Mutating a nanobody against protein N-terminal glutamine amidohydrolase

The target is protein N-terminal glutamine amidohydrolase from Myxococcales: MTYAYTPYYCEENVFHLCSDPTLPASTRAAIVVSNALRRVAVAHQRAAPNADAPIIWDYHVLLAAWSVEGWAIWDLDTTLGLPVPLDLYLRASFAYPEGFAPPFDARFRVIPAAQYRSTLCSDRSHMREASGRYRAPPPHWPPIGTGTNLDRFIDMDDDFVGEVVGLAELPAALARLEPSEPTPQ

The starting binder is a nanobody, numbered sequentially along its chain: QVQLVESGGGLVQTGDSLRLSCAASGRTSSIAIMGWFRQAPGKERELVAAIRVSSGGTYYADFAKGRFTISRDNAKNMLYLRMSSLKPEDTAVYYCAADGPLPARTSLDIFDYWGQGTQVTVSS

Modelled complex:
Amino acid sequence: MTYAYTPYYCEENVFHLCSDPTLPASTRAAIVVSNALRRVAVAHQRAAPNADAPIIWDYHVLLAAWSVEGWAIWDLDTTLGLPVPLDLYLRASFAYPEGFAPPFDARFRVIPAAQYRSTLCSDRSHMREASGRYRAPPPHWPPIGTGTNLDRFIDMDDDFVGEVVGLAELPAALARLEPSEPTPQ
Amino acid sequence: QVQLVESGGGLVQTGDSLRLSCAASGRTSSIAIMGWFRQAPGKERELVAAIRVSSGGTYYADFAKGRFTISRDNAKNMLYLRMSSLKPEDTAVYYCAADGPLPARTSLDIFDYWGQGTQVTVSS
Repeated sequence: MTYAYTPYYCEENVFHLCSDPTLPASTRAAIVVSNALRRVAVAHQRAAPNADAPIIWDYHVLLAAWSVEGWAIWDLDTTLGLPVPLDLYLRASFAYPEGFAPPFDARFRVIPAAQYRSTLCSDRSHMREASGRYRAPPPHWPPIGTGTNLDRFIDMDDDFVGEVVGLAELPAALARLEPSEPTPQ
Repeated sequence: QVQLVESGGGLVQTGDSLRLSCAASGRTSSIAIMGWFRQAPGKERELVAAIRVSSGGTYYADFAKGRFTISRDNAKNMLYLRMSSLKPEDTAVYYCAADGPLPARTSLDIFDYWGQGTQVTVSS
């Protein structure tokens, strides 16, 4: 099973996950993870120098999808599995070791998948150096839209799309996106 | 390499205000975050406040909220900490610190560069 994936371009990876037909067809949300310093600690990340160390990201992007078995997380950079049940993902990924909590506490912008896809623009300028060289090889697919609004997604104090919550409130924020009662027939 | 030099410490009375300054020099274009730490005698160093250079986003420890303000003059590469309503428990050596852009880091020591510190003493 292969997902669209380019290392370090998590917002674009999730853009493609939002419309991936192999995921549960019901409710999906993009989740942008960051904080005021753009330093969030995430455990069990493939990019970490060793298996027991968390990584400090400036931001990270996840997909959440709901099914009759509950919410699950697609984090394409996690070593925990793919997908991971919401509760397990949060406990394992954000169980901060002593000394990490401030300033590394994560904030989460939760955005319905359709809104994420219709709103995100990235020209990848955040990955270009003054020389024009990319800090990491860009995706083979075209840039998303025209210009960039990525900083607005990452800024957890910006009054922008989605709902910004802390770790403890994230399950409730996702629950508010669940379908109304299904119509059995 | 980055050098950080603090100034503005001293002896003040309970309730006074004080402004600490930190001058950054060297390869300062690589600095992403600056912050203030403090260490009281017999205690561990603790983060007071931090600021992201590019966005101006800030963090404050609970004891600092409402009393302390971190700010930065990007043109002069100066970091400031305005402390008001000072209490004897704010007595400590205050350190300026800086961190570079990611790549990923895995350590509590995300701040690569440190000043020598400036003493703040608040008398009762």

All structures and binding effects here are computed, not measured.

Binder L102 in CDR3 grazes target R39 and D58, and binder A104 rests on target I55. Should the L102→W, A104→M variant bind worse than the starting design? Yes, it is predicted to bind worse, so the start remains the running best. W102 reaches target Y8, M127 and R135, M104 meets target Y8, I55 and W57, and binder P103 settles against target I56, W57 and D58. These added contacts do not explain the decline.

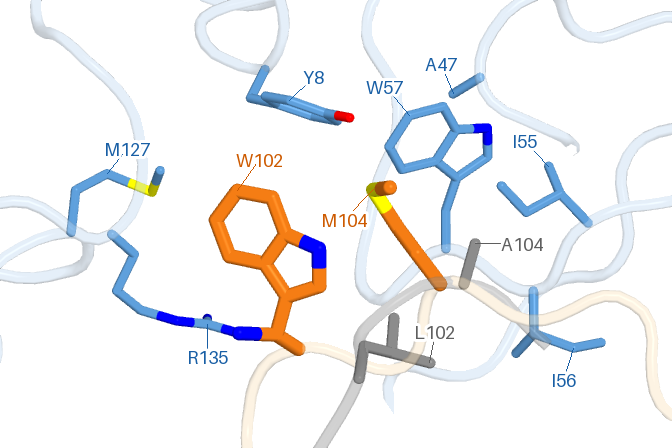
L102→W and A104→M near target Y8, I55, W57, M127 and R135, with old side chains gray, new ones orange and target residues blue. The close-ups each come from a single predicted structure, whose polar contacts are dashed; the text counts only contacts that most of the models share.

In CDR3, binder D99 forms a salt bridge with target R39, while binder S107 has no lasting partner. If we introduce D99→G and S107→T, should we expect improvement? No, expect a steep decline, and both are dropped. The binder can no longer be placed reliably. Losing the salt bridge is a likely cause, though this step does not separate the mutations.

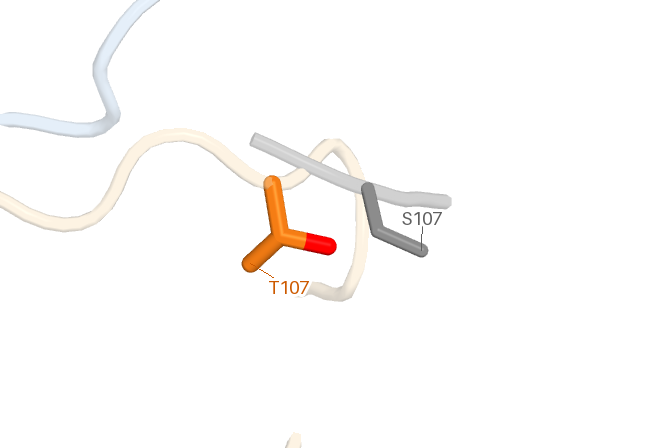
S107→T, with no target residue near enough to draw.

How should D99→Y alone, replacing that same partner of target R39, rank against the running best? Far below it in predicted binding, so D99 stays. Again no dependable complex emerges. Neither tiny glycine nor bulky tyrosine is charged, which suggests that this position needs an acid.

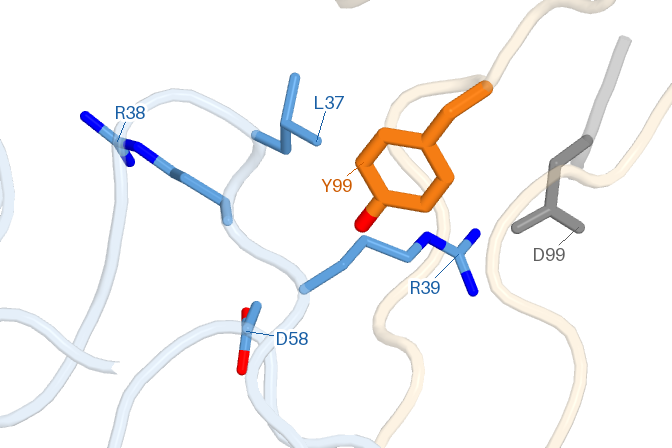
D99→Y with target L37, R38, R39 and D58.

In CDR2, binder A50 lies against target L37, and binder G57 brushes target A36 and L37. Do A50→L and G57→E strengthen, weaken or preserve binding? They weaken it greatly, by this estimate, and are discarded. The binder's placement becomes uncertain. Larger side chains may crowd target L37, but either mutation could be responsible.

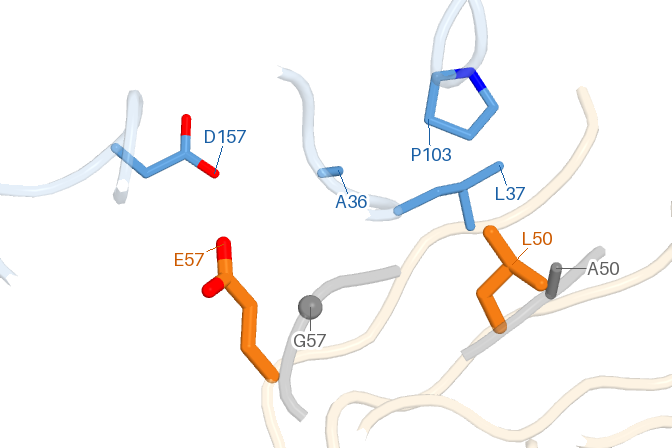
A50→L and G57→E with target A36, L37, P103 and D157.

Binder L102 skims target R39 and D58, and binder T106 in CDR3 sits against target P49 and A53. Would L102→Q with T106→F strengthen the grip? No, the predicted grip is probably weaker, and neither is kept. Q102 finds no consistent partner, and F106 retains only target P49. An aromatic ring may be too bulky beside this target loop.

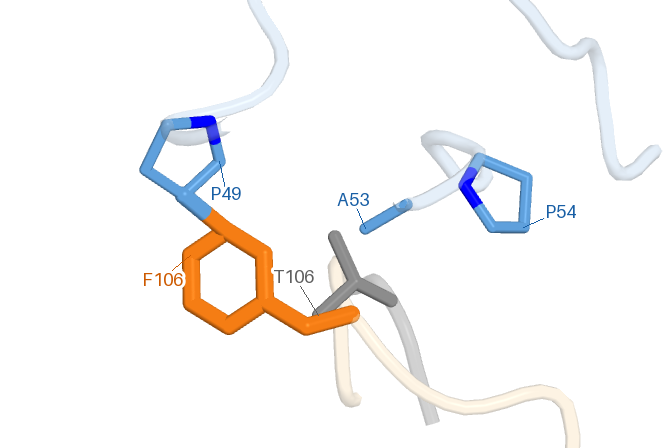
T106→F with target P49, A53 and P54.

Binder R52 in CDR2 contacts target L37 and R38 and hydrogen bonds to the L37 backbone, but its positive charge lies near target R38 and R39. Binder D99 pairs with that R39. How does binding shift, if at all, with R52→H and D99→E? Predicted binding shifts upward, giving a new running best. H52 keeps the packing while shedding the hydrogen bond and the charge conflict, and E99 keeps the salt bridge. Mostly neutral histidine may ease repulsion, or the longer acid may reach better.

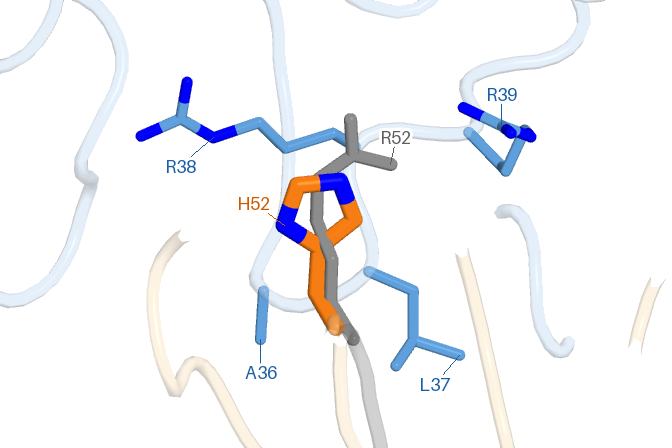
R52→H with target A36, L37, R38 and R39.

Binder H52 now leans on target L37 and R38, and binder T106 on target P49. Should the H52→R, T106→S variant bind worse than the running best? No, it is predicted to bind about the same, and the running best stands. R52 regains its hydrogen bond and charge conflict, S106 still meets target P49, and binder L108 gains target I56. Opposing effects may cancel, so histidine alone cannot be credited with the previous gain.

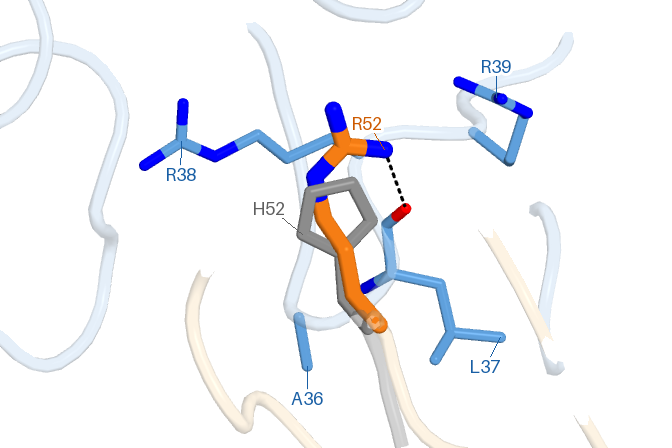
H52→R with target A36, L37, R38 and R39.

Binder I51 in CDR2 only grazes target L37. If we introduce I51→M, should we expect improvement? Yes, improvement is expected, and M51 is carried forward. It touches target L37 just as lightly, while binder L108 picks up target I56. The effect may be indirect, perhaps through a change in how the binder's loops sit.

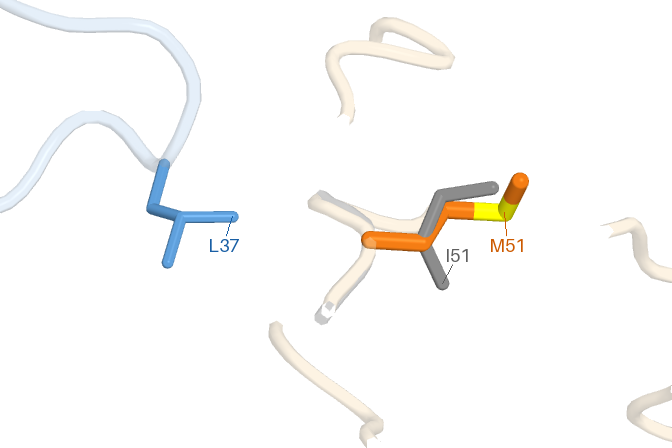
I51→M with target L37.

Binder A32 in CDR1 makes glancing contact with target R39. How should A32→S rank against the running best? Below it in predicted binding, so A32 remains. Serine has the same marginal contact, which leaves the decline unexplained.

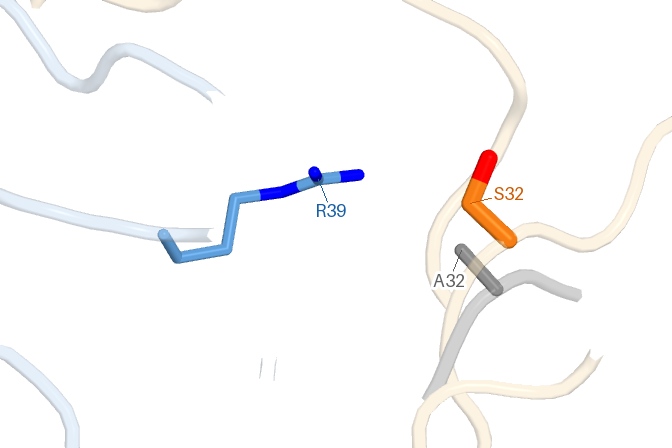
A32→S with target R39.

Binder H52 contacts target L37 and R38, and binder L108 in CDR3 nestles against target I56 and F104. Do H52→A and L108→I strengthen, weaken or preserve binding? They weaken it sharply, by this estimate, and are dropped. No reliable binding arrangement is found. Alanine may leave a gap, and isoleucine's branching near the backbone may fit the hydrophobic patch poorly.

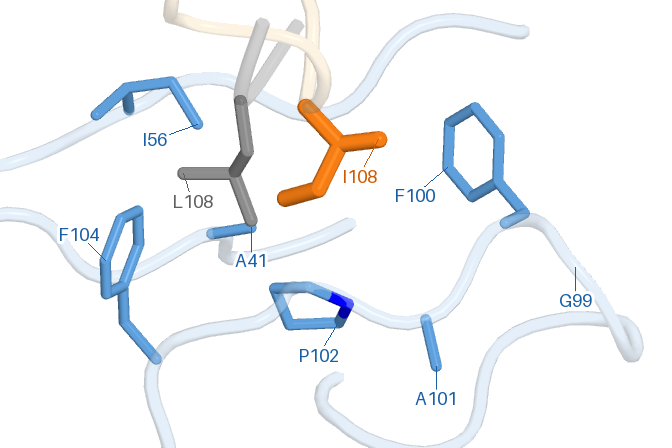
L108→I with target A41, I56, F100 and F104.

Binder P101 in CDR3 has no persistent contact with the target. Would P101→E strengthen the grip? Yes, it strengthens predicted binding and joins the running best. E101 has no steady partner either, so contacts do not explain the gain. A freer loop, or added negative charge toward a site bearing arginines, might help.

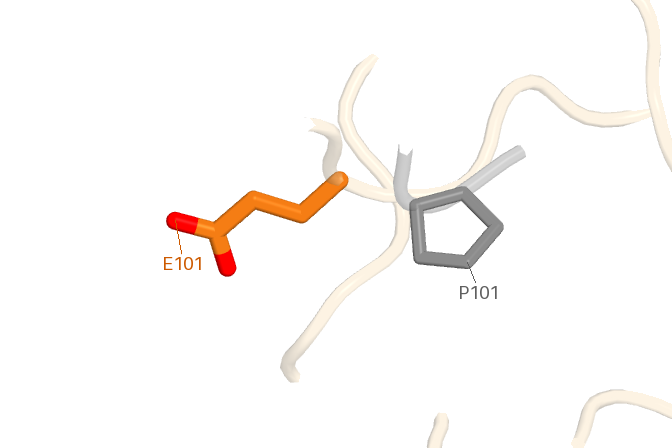
P101→E, with the old binder laid onto the new pose and no target residue near enough to draw.

Binder M51 brushes target L37, and binder L108 now lies against target A41, I56 and F104. How does binding shift, if at all, with M51→I and L108→R? Predicted binding shifts downward, and neither is kept. I51 still brushes target L37, but R108 trades the hydrophobic patch for target G99. A charged side chain probably suits that patch poorly, though undoing the earlier gain at position 51 may also contribute.

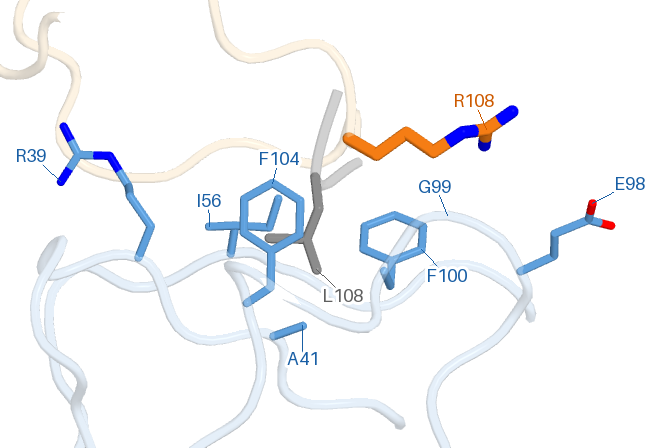
L108→R with target A41, I56, G99 and F104.

Binder M51 lightly touches target L37, while binder P103 in CDR3 has no regular partner. Should the M51→I, P103→L variant bind worse than the running best? No, predicted binding is about the same, and the running best is unchanged. I51 keeps the light touch, L103 reaches target Y8, M127 and R135, and the backbone of binder L102 hydrogen bonds to that R135. These additions may offset losing methionine.

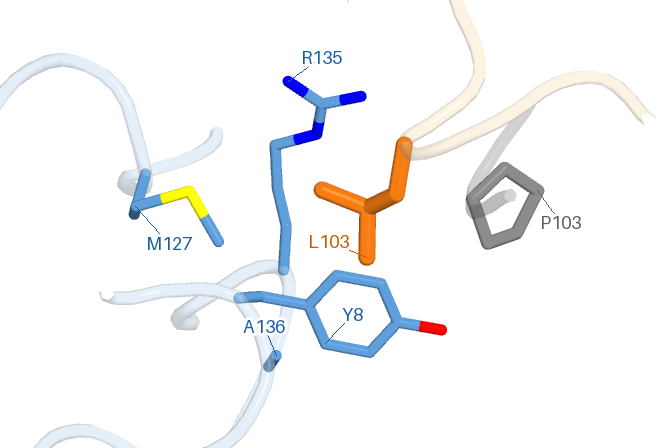
P103→L with target Y8, M127 and R135, the old binder laid onto the new pose.

Binder T106 rests on target P49. If we introduce T106→L, should we expect improvement? No, expect a decline, so T106 stays. L106 contacts target P49 and A53, but target I56 loses both its backbone hydrogen bond with binder R105 and its packing with binder L108. The larger side chain may nudge CDR3 off this target strand, consistent with the probable decline in the step containing F106.

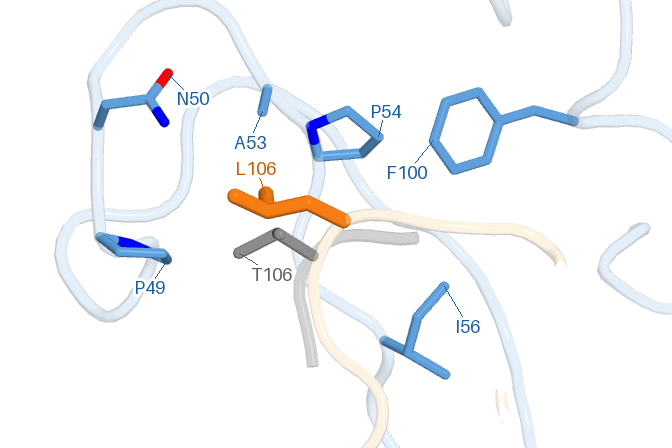
T106→L with target P49, A53, P54 and I56.

Binder H52 sits against target L37 and R38. How should H52→R alone rank against the running best? Far below it in predicted binding, so H52 is retained. R52 keeps the packing, hydrogen bonds to the target L37 backbone and again brings positive charge near target R38 and R39. Binder P103 gains a backbone hydrogen bond with target D58. Repulsion is a plausible cost, yet the same arginine contacts are tolerated alongside S106, I51 and P101, so the penalty seems to depend on the surrounding sequence.

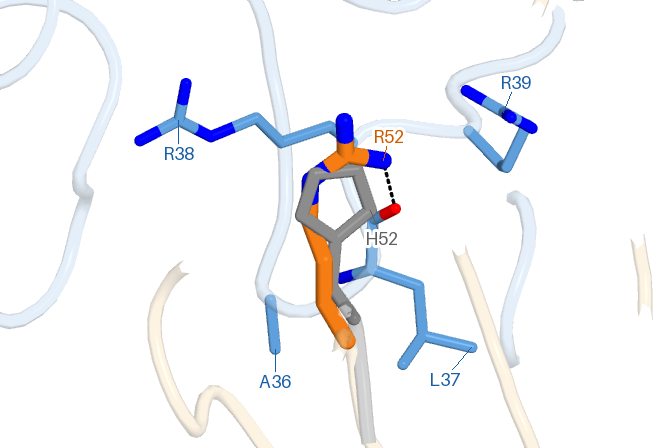
H52→R beside target A36, L37, R38 and R39.

Binder Y59 in CDR2 spans target L37, P102 and P103, and binder L108 covers target A41, I56 and F104. Do Y59→I and L108→F strengthen, weaken or preserve binding? They weaken it greatly, by this estimate, and are discarded. The binder sits differently, with I59 against target P54, F100 and F104, and F108 against target Y8 and R135. Reshaping these packing residues together probably unsettles the original fit.

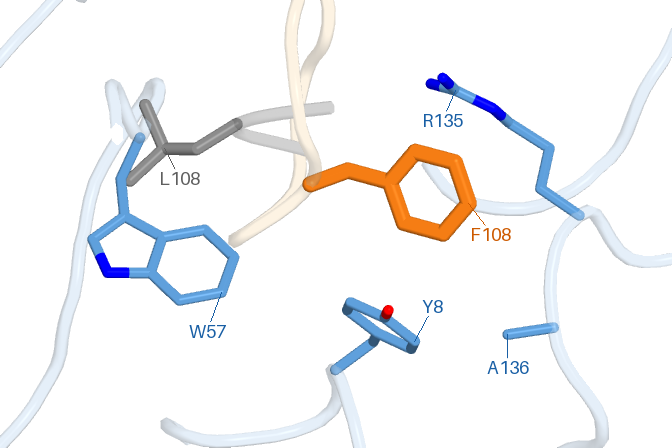
L108→F with target Y8, W57 and R135, the old binder laid onto the new pose.

The best design overall carries I51→M, R52→H, D99→E and P101→E, and is predicted to bind far better than the start: QVQLVESGGGLVQTGDSLRLSCAASGRTSSIAIMGWFRQAPGKERELVAAMHVSSGGTYYADFAKGRFTISRDNAKNMLYLRMSSLKPEDTAVYYCAAEGELPARTSLDIFDYWGQGTQVTVSS

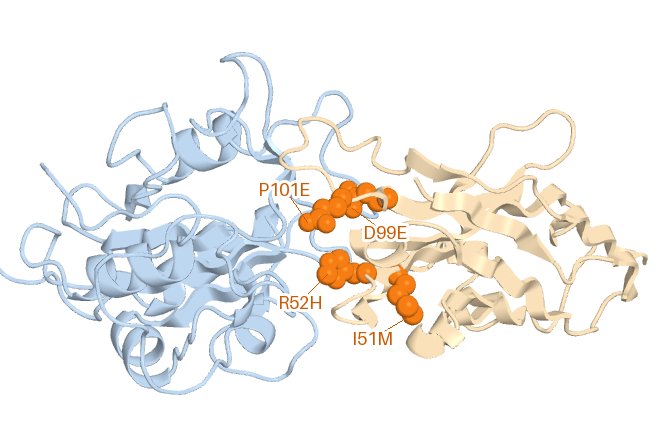
The whole final complex, with the target pale blue, the binder pale orange and side chains that differ from the start as orange spheres.

The predictions favor an acid at binder position 99 to pair with target R39, and histidine at position 52 beside target L37 and R38. In the confidently modelled final interface, binder I33, A50 and Y59 also surround target L37, while binder Y59 and framework L47 meet target P103. In CDR3, A104 contacts target I55, the R105 backbone bonds to target I56, a small residue at 106 meets target P49, and leucine at 108 fits target A41, I56 and F104, with binder I110 also against F104. Binder M51 and E101 are favored despite little direct contact, as is alanine over serine at 32.

The predictions argue against removing the acid at binder position 99, restoring arginine at 52 in the final sequence, or adding bulk at 106. On evidence from paired mutations only, they also discourage enlarging binder A50 and G57 or replacing Y59 and L108. Extra contacts toward target Y8, M127 and R135 bring no net predicted gain in the variants tried.